Researcher: The target is the UPF0145 protein IG193_00150, with this sequence: MIVTTTPSVPGYRVKRVIGVVTGMSIRTRGLLGRVAAGLEALVGGASSAYLSELKKAREEALNDLISSARALGANAVVGLDFETSEVLEGFIVVTATGTAVEVEPEQ

The starting binder is a nanobody: QLQLVESGGGLVQAGGSLRLSCTASGSSNMMGWFRQGPGKEREFVAVIRWGSGKPYYVDSVKGRFTISRDNAKNTLYLQMNSLKSEDTAVYYCAAFVPRGGRVELYWGKGTRVTVSS

Predicted starting complex, target first:
Amino acid sequence: MIVTTTPSVPGYRVKRVIGVVTGMSIRTRGLLGRVAAGLEALVGGASSAYLSELKKAREEALNDLISSARALGANAVVGLDFETSEVLEGFIVVTATGTAVEVEPEQ
Amino acid sequence: QLQLVESGGGLVQAGGSLRLSCTASGSSNMMGWFRQGPGKEREFVAVIRWGSGKPYYVDSVKGRFTISRDNAKNTLYLQMNSLKSEDTAVYYCAAFVPRGGRVELYWGKGTRVTVSS
């Protein structure tokens, strides 16, 4: 599946716009704090372990979005955007949003 | 305004099972369960993507709890098996709705689960 932040896919035309798709993942602040503290005990890069965990959360949200798009018959998602929100104290939601489309090669 | 109504709480022996339900008055992107034990803060239990049905669980309930949904009835479920005394809590249904650049969170009134030894 083609996934892009741009509104279009170079070399392809949009045959059909299917709709908006979202994916979500979560992390708790307790988990993120434990990961950061563990790295400090090892040597350097406490922020690196924390960022790695947030990167995993984005990948999970993206995979959730892709699964939804594929289930609707899409072969591409355009206009991908990520948002991270603390919706409850200590509960973080990562949201991926995009437009599910069917694309075909341009002649 | 989105309304959430939970049911299915009660008293059960350790090792037993309960099934919680939550009926929503409208649509949402993700729904889930949180719980608050005596003298504790509200904590995450499980969430499910409404469209794909993909679930996420806190580690302490993995393998014991199953979250599911019925799109036609607009109803969320939590099947709780192998219950432990530490699962005693008020269980809250929650719905997550993206609105512009933020996620709005809606809560039910809660349903009490008591696990006796």

Modeller: All structures and binding outcomes here are computed rather than measured.

Researcher: Numbering each chain sequentially, binder Gly101, in the CDR3 loop, only grazes the target's Glu83 and Ser85. Is the interaction likely to be reinforced by Gly101→Arg?

Modeller: Yes, likely reinforced, and this variant becomes the running best. Arg101 forms a salt bridge with target Glu83, and binder Phe96 gains contact with target Met24. A long, positive side chain probably suits this acidic spot.

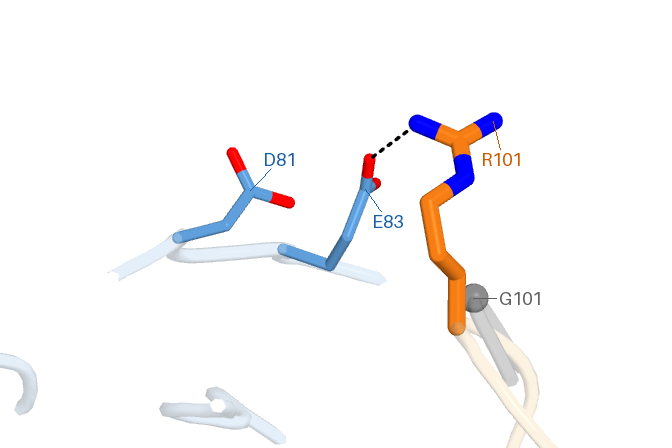
Gly101→Arg near target Asp81 and Glu83, with the old binder laid onto the new pose, the old side chain gray, the new one orange and target residues blue. These views use one predicted model apiece and draw its polar contacts as dashes; the text follows the consensus of the predictions, so the two can differ.

Researcher: Binder Tyr56, just past CDR2, rests against target Ile26 and Leu31. Is it true, as my colleague thinks, that the Tyr56→His variant binds more poorly than the running best?

Modeller: Yes, the prediction agrees with your colleague. Histidine still touches Ile26 but loses Leu31, suggesting that a smaller, more polar ring covers this hydrophobic patch less well.

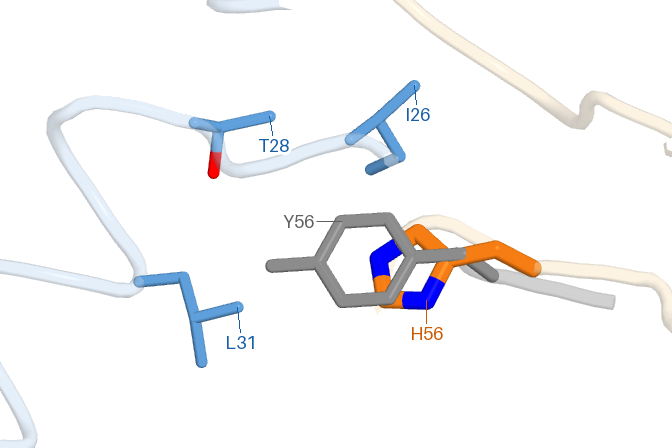
Tyr56→His beside target Ile26, Thr28 and Leu31.

Researcher: Binder Arg101 pairs with target Glu83. I'm curious whether Arg101→Lys leaves the target bound more firmly than the running best does.

Modeller: No, about as firmly in the prediction, so arginine stays. Lysine makes its salt bridge with target Asp81 instead. Positive charge seems to matter more than which acid receives it.

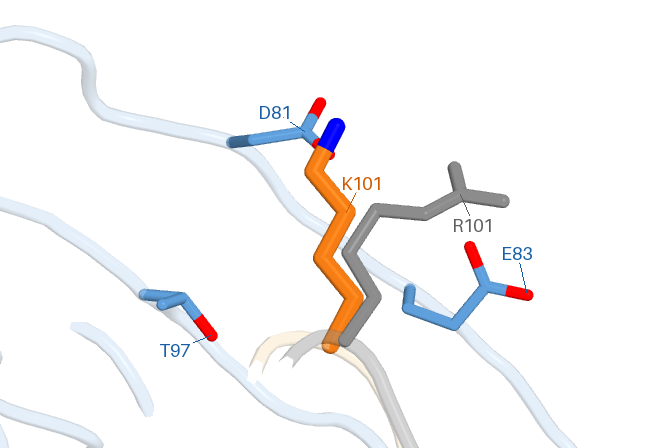
Arg101→Lys with target Asp81, Glu83 and Thr97.

Researcher: Return to binder Tyr56, on target Ile26 and Leu31, and evaluate the effect of Tyr56→Phe on affinity.

Modeller: There is no discernible effect on predicted affinity, and tyrosine is retained. Phenylalanine preserves the contacts with Ile26 and Leu31, so in this design the ring appears to do the work, with little help from the hydroxyl.

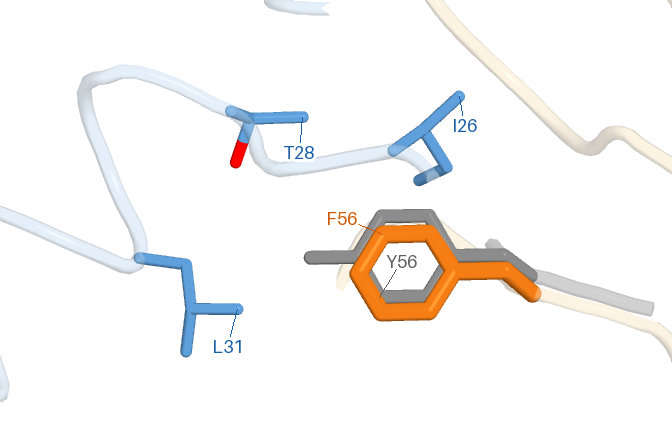
Tyr56→Phe beside target Ile26, Thr28 and Leu31.

Researcher: Val103, in the binder's CDR3, lies against target Met24. Is Val103→Ser likely to be harmful to binding?

Modeller: Yes, likely very harmful. The variant cannot be placed reliably on the target, so its contacts are unknown. Plausibly, a small polar serine cannot supply valine's nonpolar packing against the methionine.

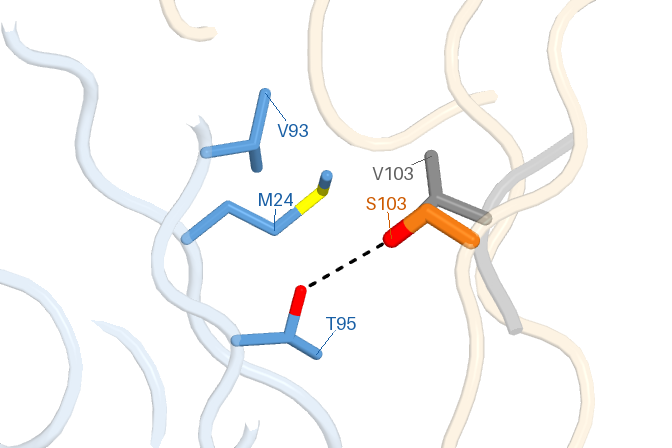
Val103→Ser with target Met24, Val93 and Thr95.

Researcher: Binder Arg101 still has its salt bridge to target Glu83. Is the interaction likely to be reinforced by Arg101→Asn?

Modeller: No, likely undermined. Asparagine only brushes target Glu83 and Ser85, as glycine did. Since lysine can stand in for arginine, polarity alone seems insufficient without reach and positive charge.

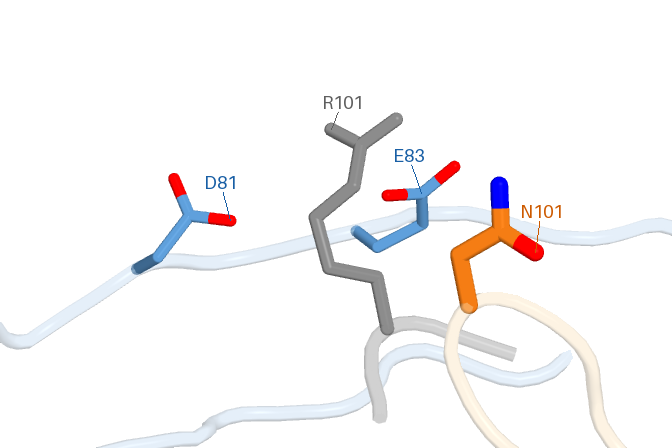
Arg101→Asn near target Asp81 and Glu83.

Researcher: Binder Pro55, in CDR2, has no lasting target contact, while Pro98, in CDR3, touches target Thr22 and Met24. Does Pro55→Thr/Pro98→Ala bind more poorly than the running best, as my colleague thinks?

Modeller: No, predicted binding is comparable, and neither replacement is kept. Thr55 also lacks steady contact, and Ala98 touches only Thr22. Binder Phe96 gains target Val87, while binder Asn29 loses its hydrogen bond to the Thr22 backbone and binder Val47 leaves target Ile26. These shifts may be minor or may offset one another.

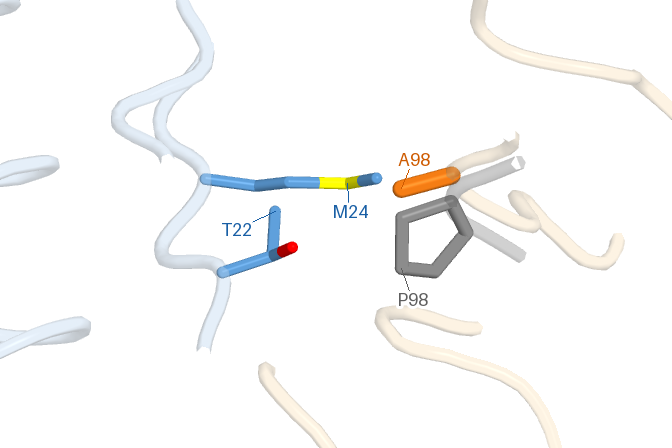
Pro98→Ala beside target Thr22 and Met24.

Researcher: Phe96, in the binder's CDR3, nestles against target Met24, Phe91 and Val93. I would appreciate your insight on whether Phe96→Trp leaves the target bound more firmly.

Modeller: No, less firmly, as modelled. No dependable binding arrangement emerges, so I can only infer that the larger ring fits poorly among these hydrophobic strand residues.

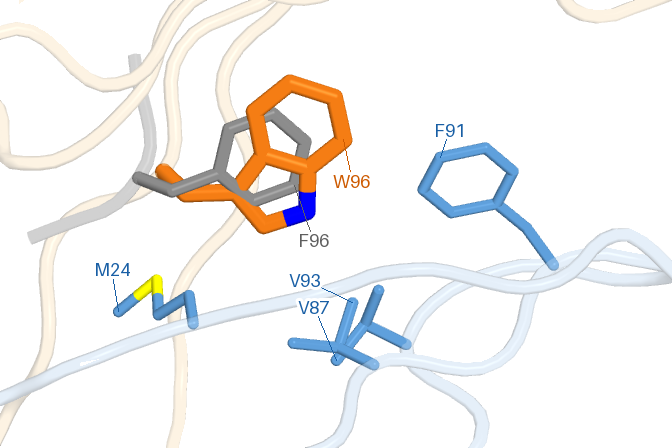
Phe96→Trp with target Met24, Val87, Phe91 and Val93.

Researcher: Binder Arg49, in CDR2, hydrogen-bonds to the target's Met24 backbone, contacts Met24 and Asp64, and forms a salt bridge with Glu60. Binder Val97, in CDR3, just skims Met24. Evaluate the effect of Arg49→Phe/Val97→Tyr on affinity.

Modeller: Predicted affinity decreases. Phe49 touches target Met24 and Ser25 without arginine's polar bonds, and Tyr97 finds no steady partner. Binder Asn29, Val47 and Phe96 also lose their respective links to target Thr22, Ile26 and Met24. The added rings may disturb the fit, but neither can be blamed alone.

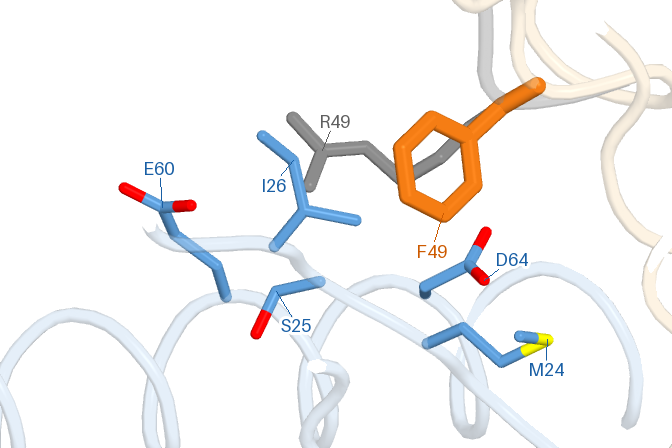
Arg49→Phe with target Met24, Ser25, Ile26, Glu60 and Asp64.

Researcher: Binder Asn29, in CDR1, bonds to the target's Thr22 backbone and touches Met24, while binder Phe96 meets target Met24, Phe91 and Val93. Is Asn29→Arg/Phe96→Glu likely to be harmful?

Modeller: Yes, likely severely so, and the variant's position on the target is uncertain. Burying a glutamate among hydrophobic side chains would be costly, although the arginine could also contribute.

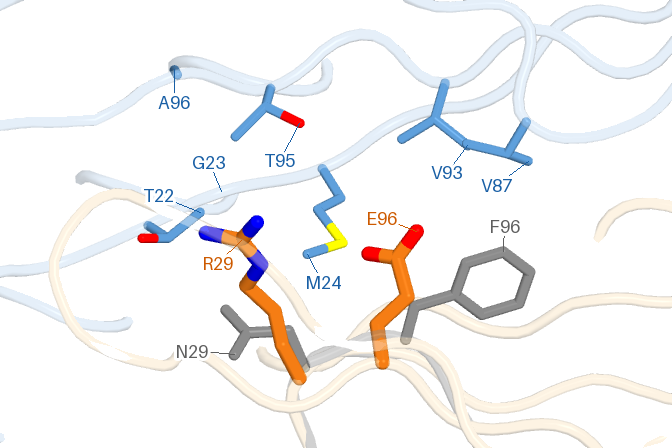
Asn29→Arg/Phe96→Glu laid onto the earlier design's pose, with target residues including Thr22, Met24, Val87 and Val93.

Researcher: Given that binder Tyr56 covers target Ile26 and Leu31, is the interaction likely to be reinforced by Tyr56→Gly?

Modeller: No, likely greatly undermined, with no trustworthy placement to inspect. Glycine removes the side chain and loosens the backbone. Alongside the histidine and phenylalanine variants, this suggests that the position needs a sizeable hydrophobic ring.

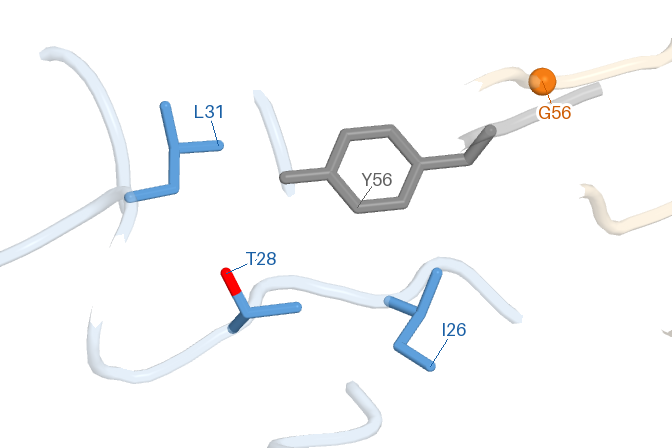
Tyr56→Gly with target Ile26, Thr28 and Leu31.

Researcher: Binder Arg49 engages target Met24, Glu60 and Asp64. My colleague thinks the Arg49→Val variant binds more poorly than the running best. Is that true?

Modeller: No, it is predicted to bind far more strongly and becomes the running best. Valine hardly reaches Met24 and Asp64, and binder Phe96 loses Met24. However, binder Val47, Lys54 and Tyr56 gain contact with target Phe91, Glu60 and Ser25, respectively. A compact residue may let its neighbours settle closer, outweighing the lost salt bridge and hydrogen bond.

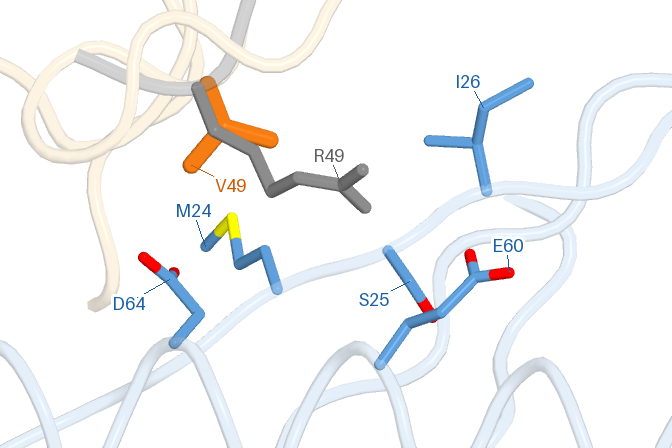
Arg49→Val with target Met24, Ser25, Ile26, Glu60 and Asp64.

Researcher: Binder Trp50, in CDR2, has no persistent target contact, and binder Pro98 sits on target Thr22 and Met24. I'm curious whether Trp50→Ser/Pro98→Val leaves the target bound more firmly.

Modeller: Yes, much more firmly in the prediction, and both replacements join the running best. Ser50 grazes target Asp64, while Val98 meets target Thr22 and Thr95. Binder Val49 now packs against Met24 and Asp64, and the binder's Gly51 backbone hydrogen-bonds to Asp64. Binder Asn29 gives up its bond to Thr22, and binder Phe96 leaves target Val93. Shedding bulk may help CDR2 approach the helix bearing Asp64, but the replacements' contributions cannot be separated.

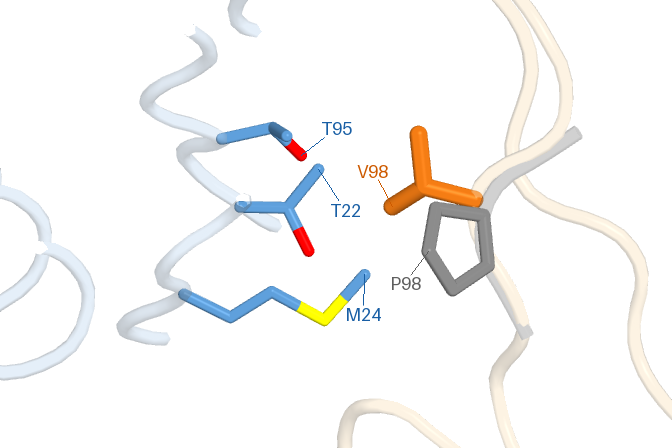
Pro98→Val beside target Thr22, Met24 and Thr95.

Researcher: Ser52, in the binder's CDR2, touches target Asp64 and hydrogen-bonds to it through its own backbone. Evaluate the effect of Ser52→Ala on affinity.

Modeller: Computed affinity decreases sharply. Alanine keeps the same interactions with Asp64, and the only loss is between binder Val47 and target Phe91. The contacts do not explain so large a drop, though serine's hydroxyl might support the loop's shape.

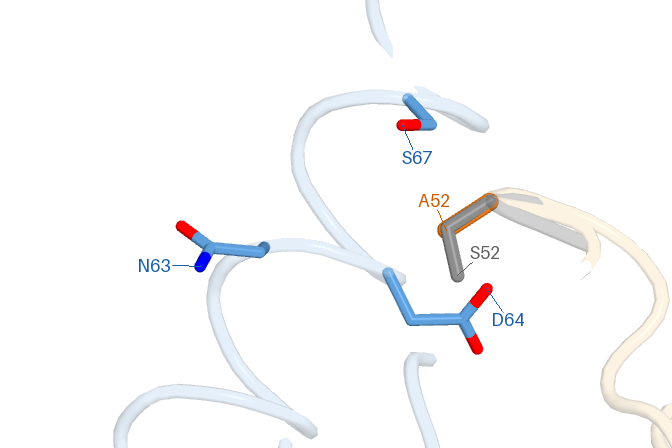
Ser52→Ala near target Asn63, Asp64 and Ser67.

Researcher: Binder Asn29 now touches only target Met24. Is Asn29→Asp likely to be harmful to binding?

Modeller: No, likely neutral, so asparagine remains. Aspartate keeps Met24 and adds a hydrogen bond to target Thr22. That bond may merely repay the cost of stripping water from a charged group.

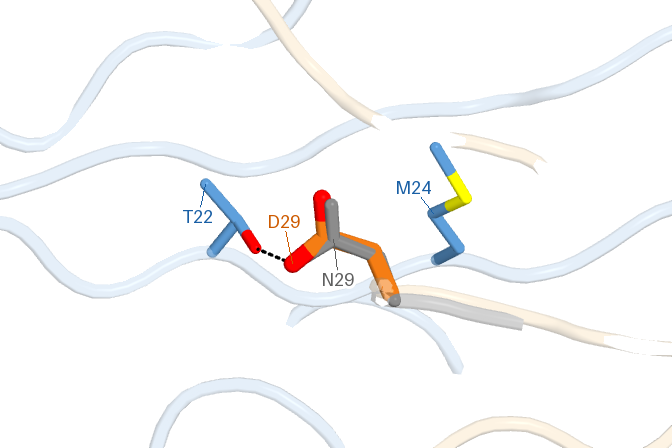
Asn29→Asp beside target Thr22 and Met24.

Researcher: In the binder's CDR2, Val49 contacts target Met24 and Asp64, and Lys54 leans on target Glu60. Is the interaction likely to be reinforced by Val49→Lys/Lys54→Thr?

Modeller: No, likely badly undermined. Lys49 keeps valine's contacts, bonds to the Met24 backbone and forms a salt bridge with Asp64, but Thr54 loses Glu60. Binder Gly51 no longer bonds to Asp64, and binder Asn29 and Phe44 leave target Met24 and Ile26, respectively. A long residue at 49 may again hold its neighbours away, though the loss of Lys54 could matter too.

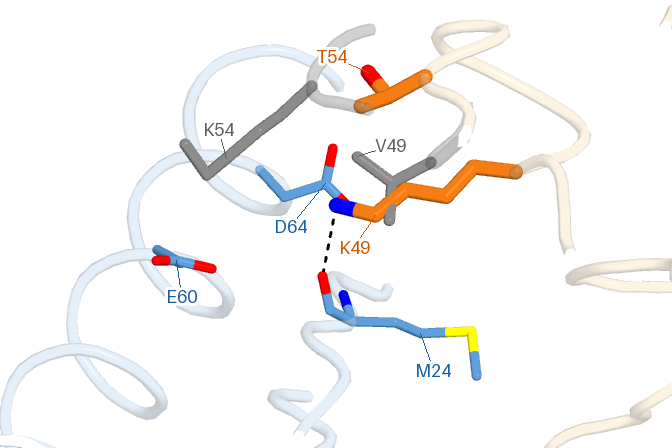
Val49→Lys/Lys54→Thr with target Met24, Glu60 and Asp64.

Researcher: Binder Val98 rests on target Thr22 and Thr95. My colleague expects Val98→Trp to bind more poorly than the running best, and I would value your opinion.

Modeller: The prediction supports your colleague by a wide margin. Tryptophan adds contact with target Met24 and Val93, and binder Lys54 gains a salt bridge with target Glu60. Yet binder Val49 and Gly51 lose target Asp64, and binder Phe44 loses target Ile26. The big ring probably levers other parts of the interface apart.

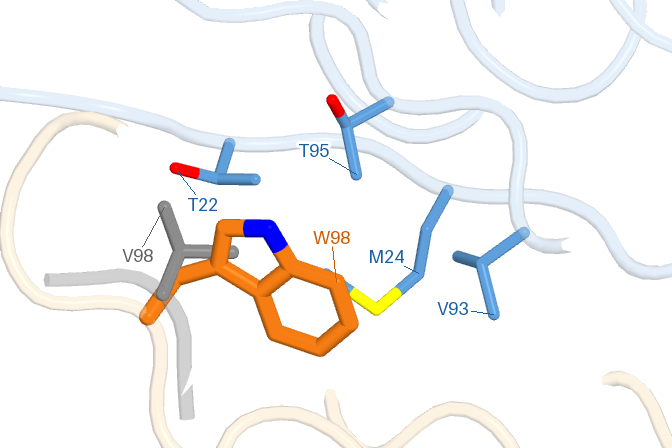
Val98→Trp with target Thr22, Met24, Val93 and Thr95.

Researcher: Binder Lys54 touches target Glu60, while binder Tyr56 now meets target Ser25, Ile26 and Glu60 and hydrogen-bonds to that glutamate. I'm curious whether Lys54→His/Tyr56→Met leaves the target bound more firmly.

Modeller: No, far less firmly, as modelled. His54 has no stable contact, and Met56 retains only Ile26. Binder Phe96 and Val98 gain some packing, but binder Met30 and Val47 lose target Phe91, and binder Phe34 loses target Leu88. This fits a preference for an aromatic ring at 56, although either replacement could be responsible.

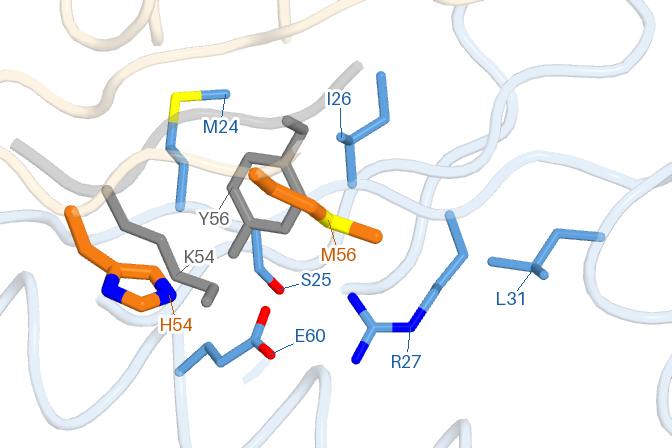
Lys54→His/Tyr56→Met with target residues including Ser25, Ile26, Leu31 and Glu60.

Researcher: Which design is best overall?

Modeller: The one carrying Arg49→Val/Trp50→Ser/Pro98→Val/Gly101→Arg. It is predicted to bind far better than the starting nanobody, with a confidently modelled interface. Its sequence is: QLQLVESGGGLVQAGGSLRLSCTASGSSNMMGWFRQGPGKEREFVAVIVSGSGKPYYVDSVKGRFTISRDNAKNTLYLQMNSLKSEDTAVYYCAAFVVRGRRVELYWGKGTRVTVSS

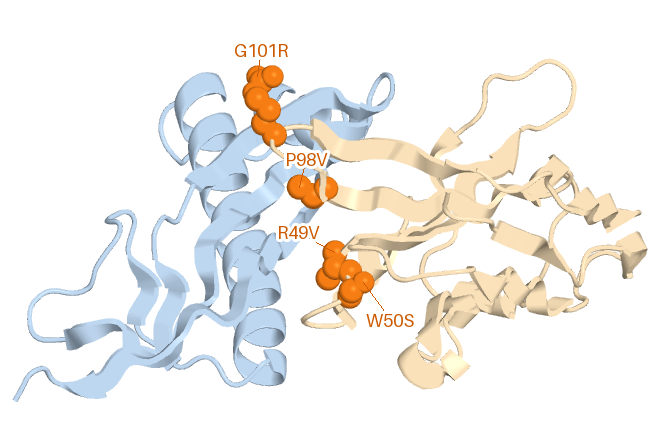
The whole final complex, with the target pale blue, the binder pale orange and side chains that differ from the start as orange spheres.

Researcher: What does this target want from a binder?

Modeller: The predictions favor hydrophobic cover for the target's strand residues Met24, Ile26, Val87, Leu88 and Phe91. Binder Tyr56, Phe96 and Val103 help supply it, alongside the untested Met30, Phe34, Phe44, Val47, Leu105 and Trp107. Position 56 appears to want a large aromatic ring, 96 phenylalanine and 103 a nonpolar side chain.

Around that core, they favor a long, positive residue at binder position 101, near target Asp81 and Glu83. They also favor a compact CDR2 whose backbone can bond to target Asp64, with valine at 49 and serine at 52. Binder Ser50 and Val98 are supported as a pair, and Lys54 is safest retained, though it is never replaced alone.

Avoid long or bulky side chains at binder position 49, tryptophan at 96 or 98, and polar replacements in the hydrophobic core. An extra local contact seems worth little if it unseats the rest of the interface.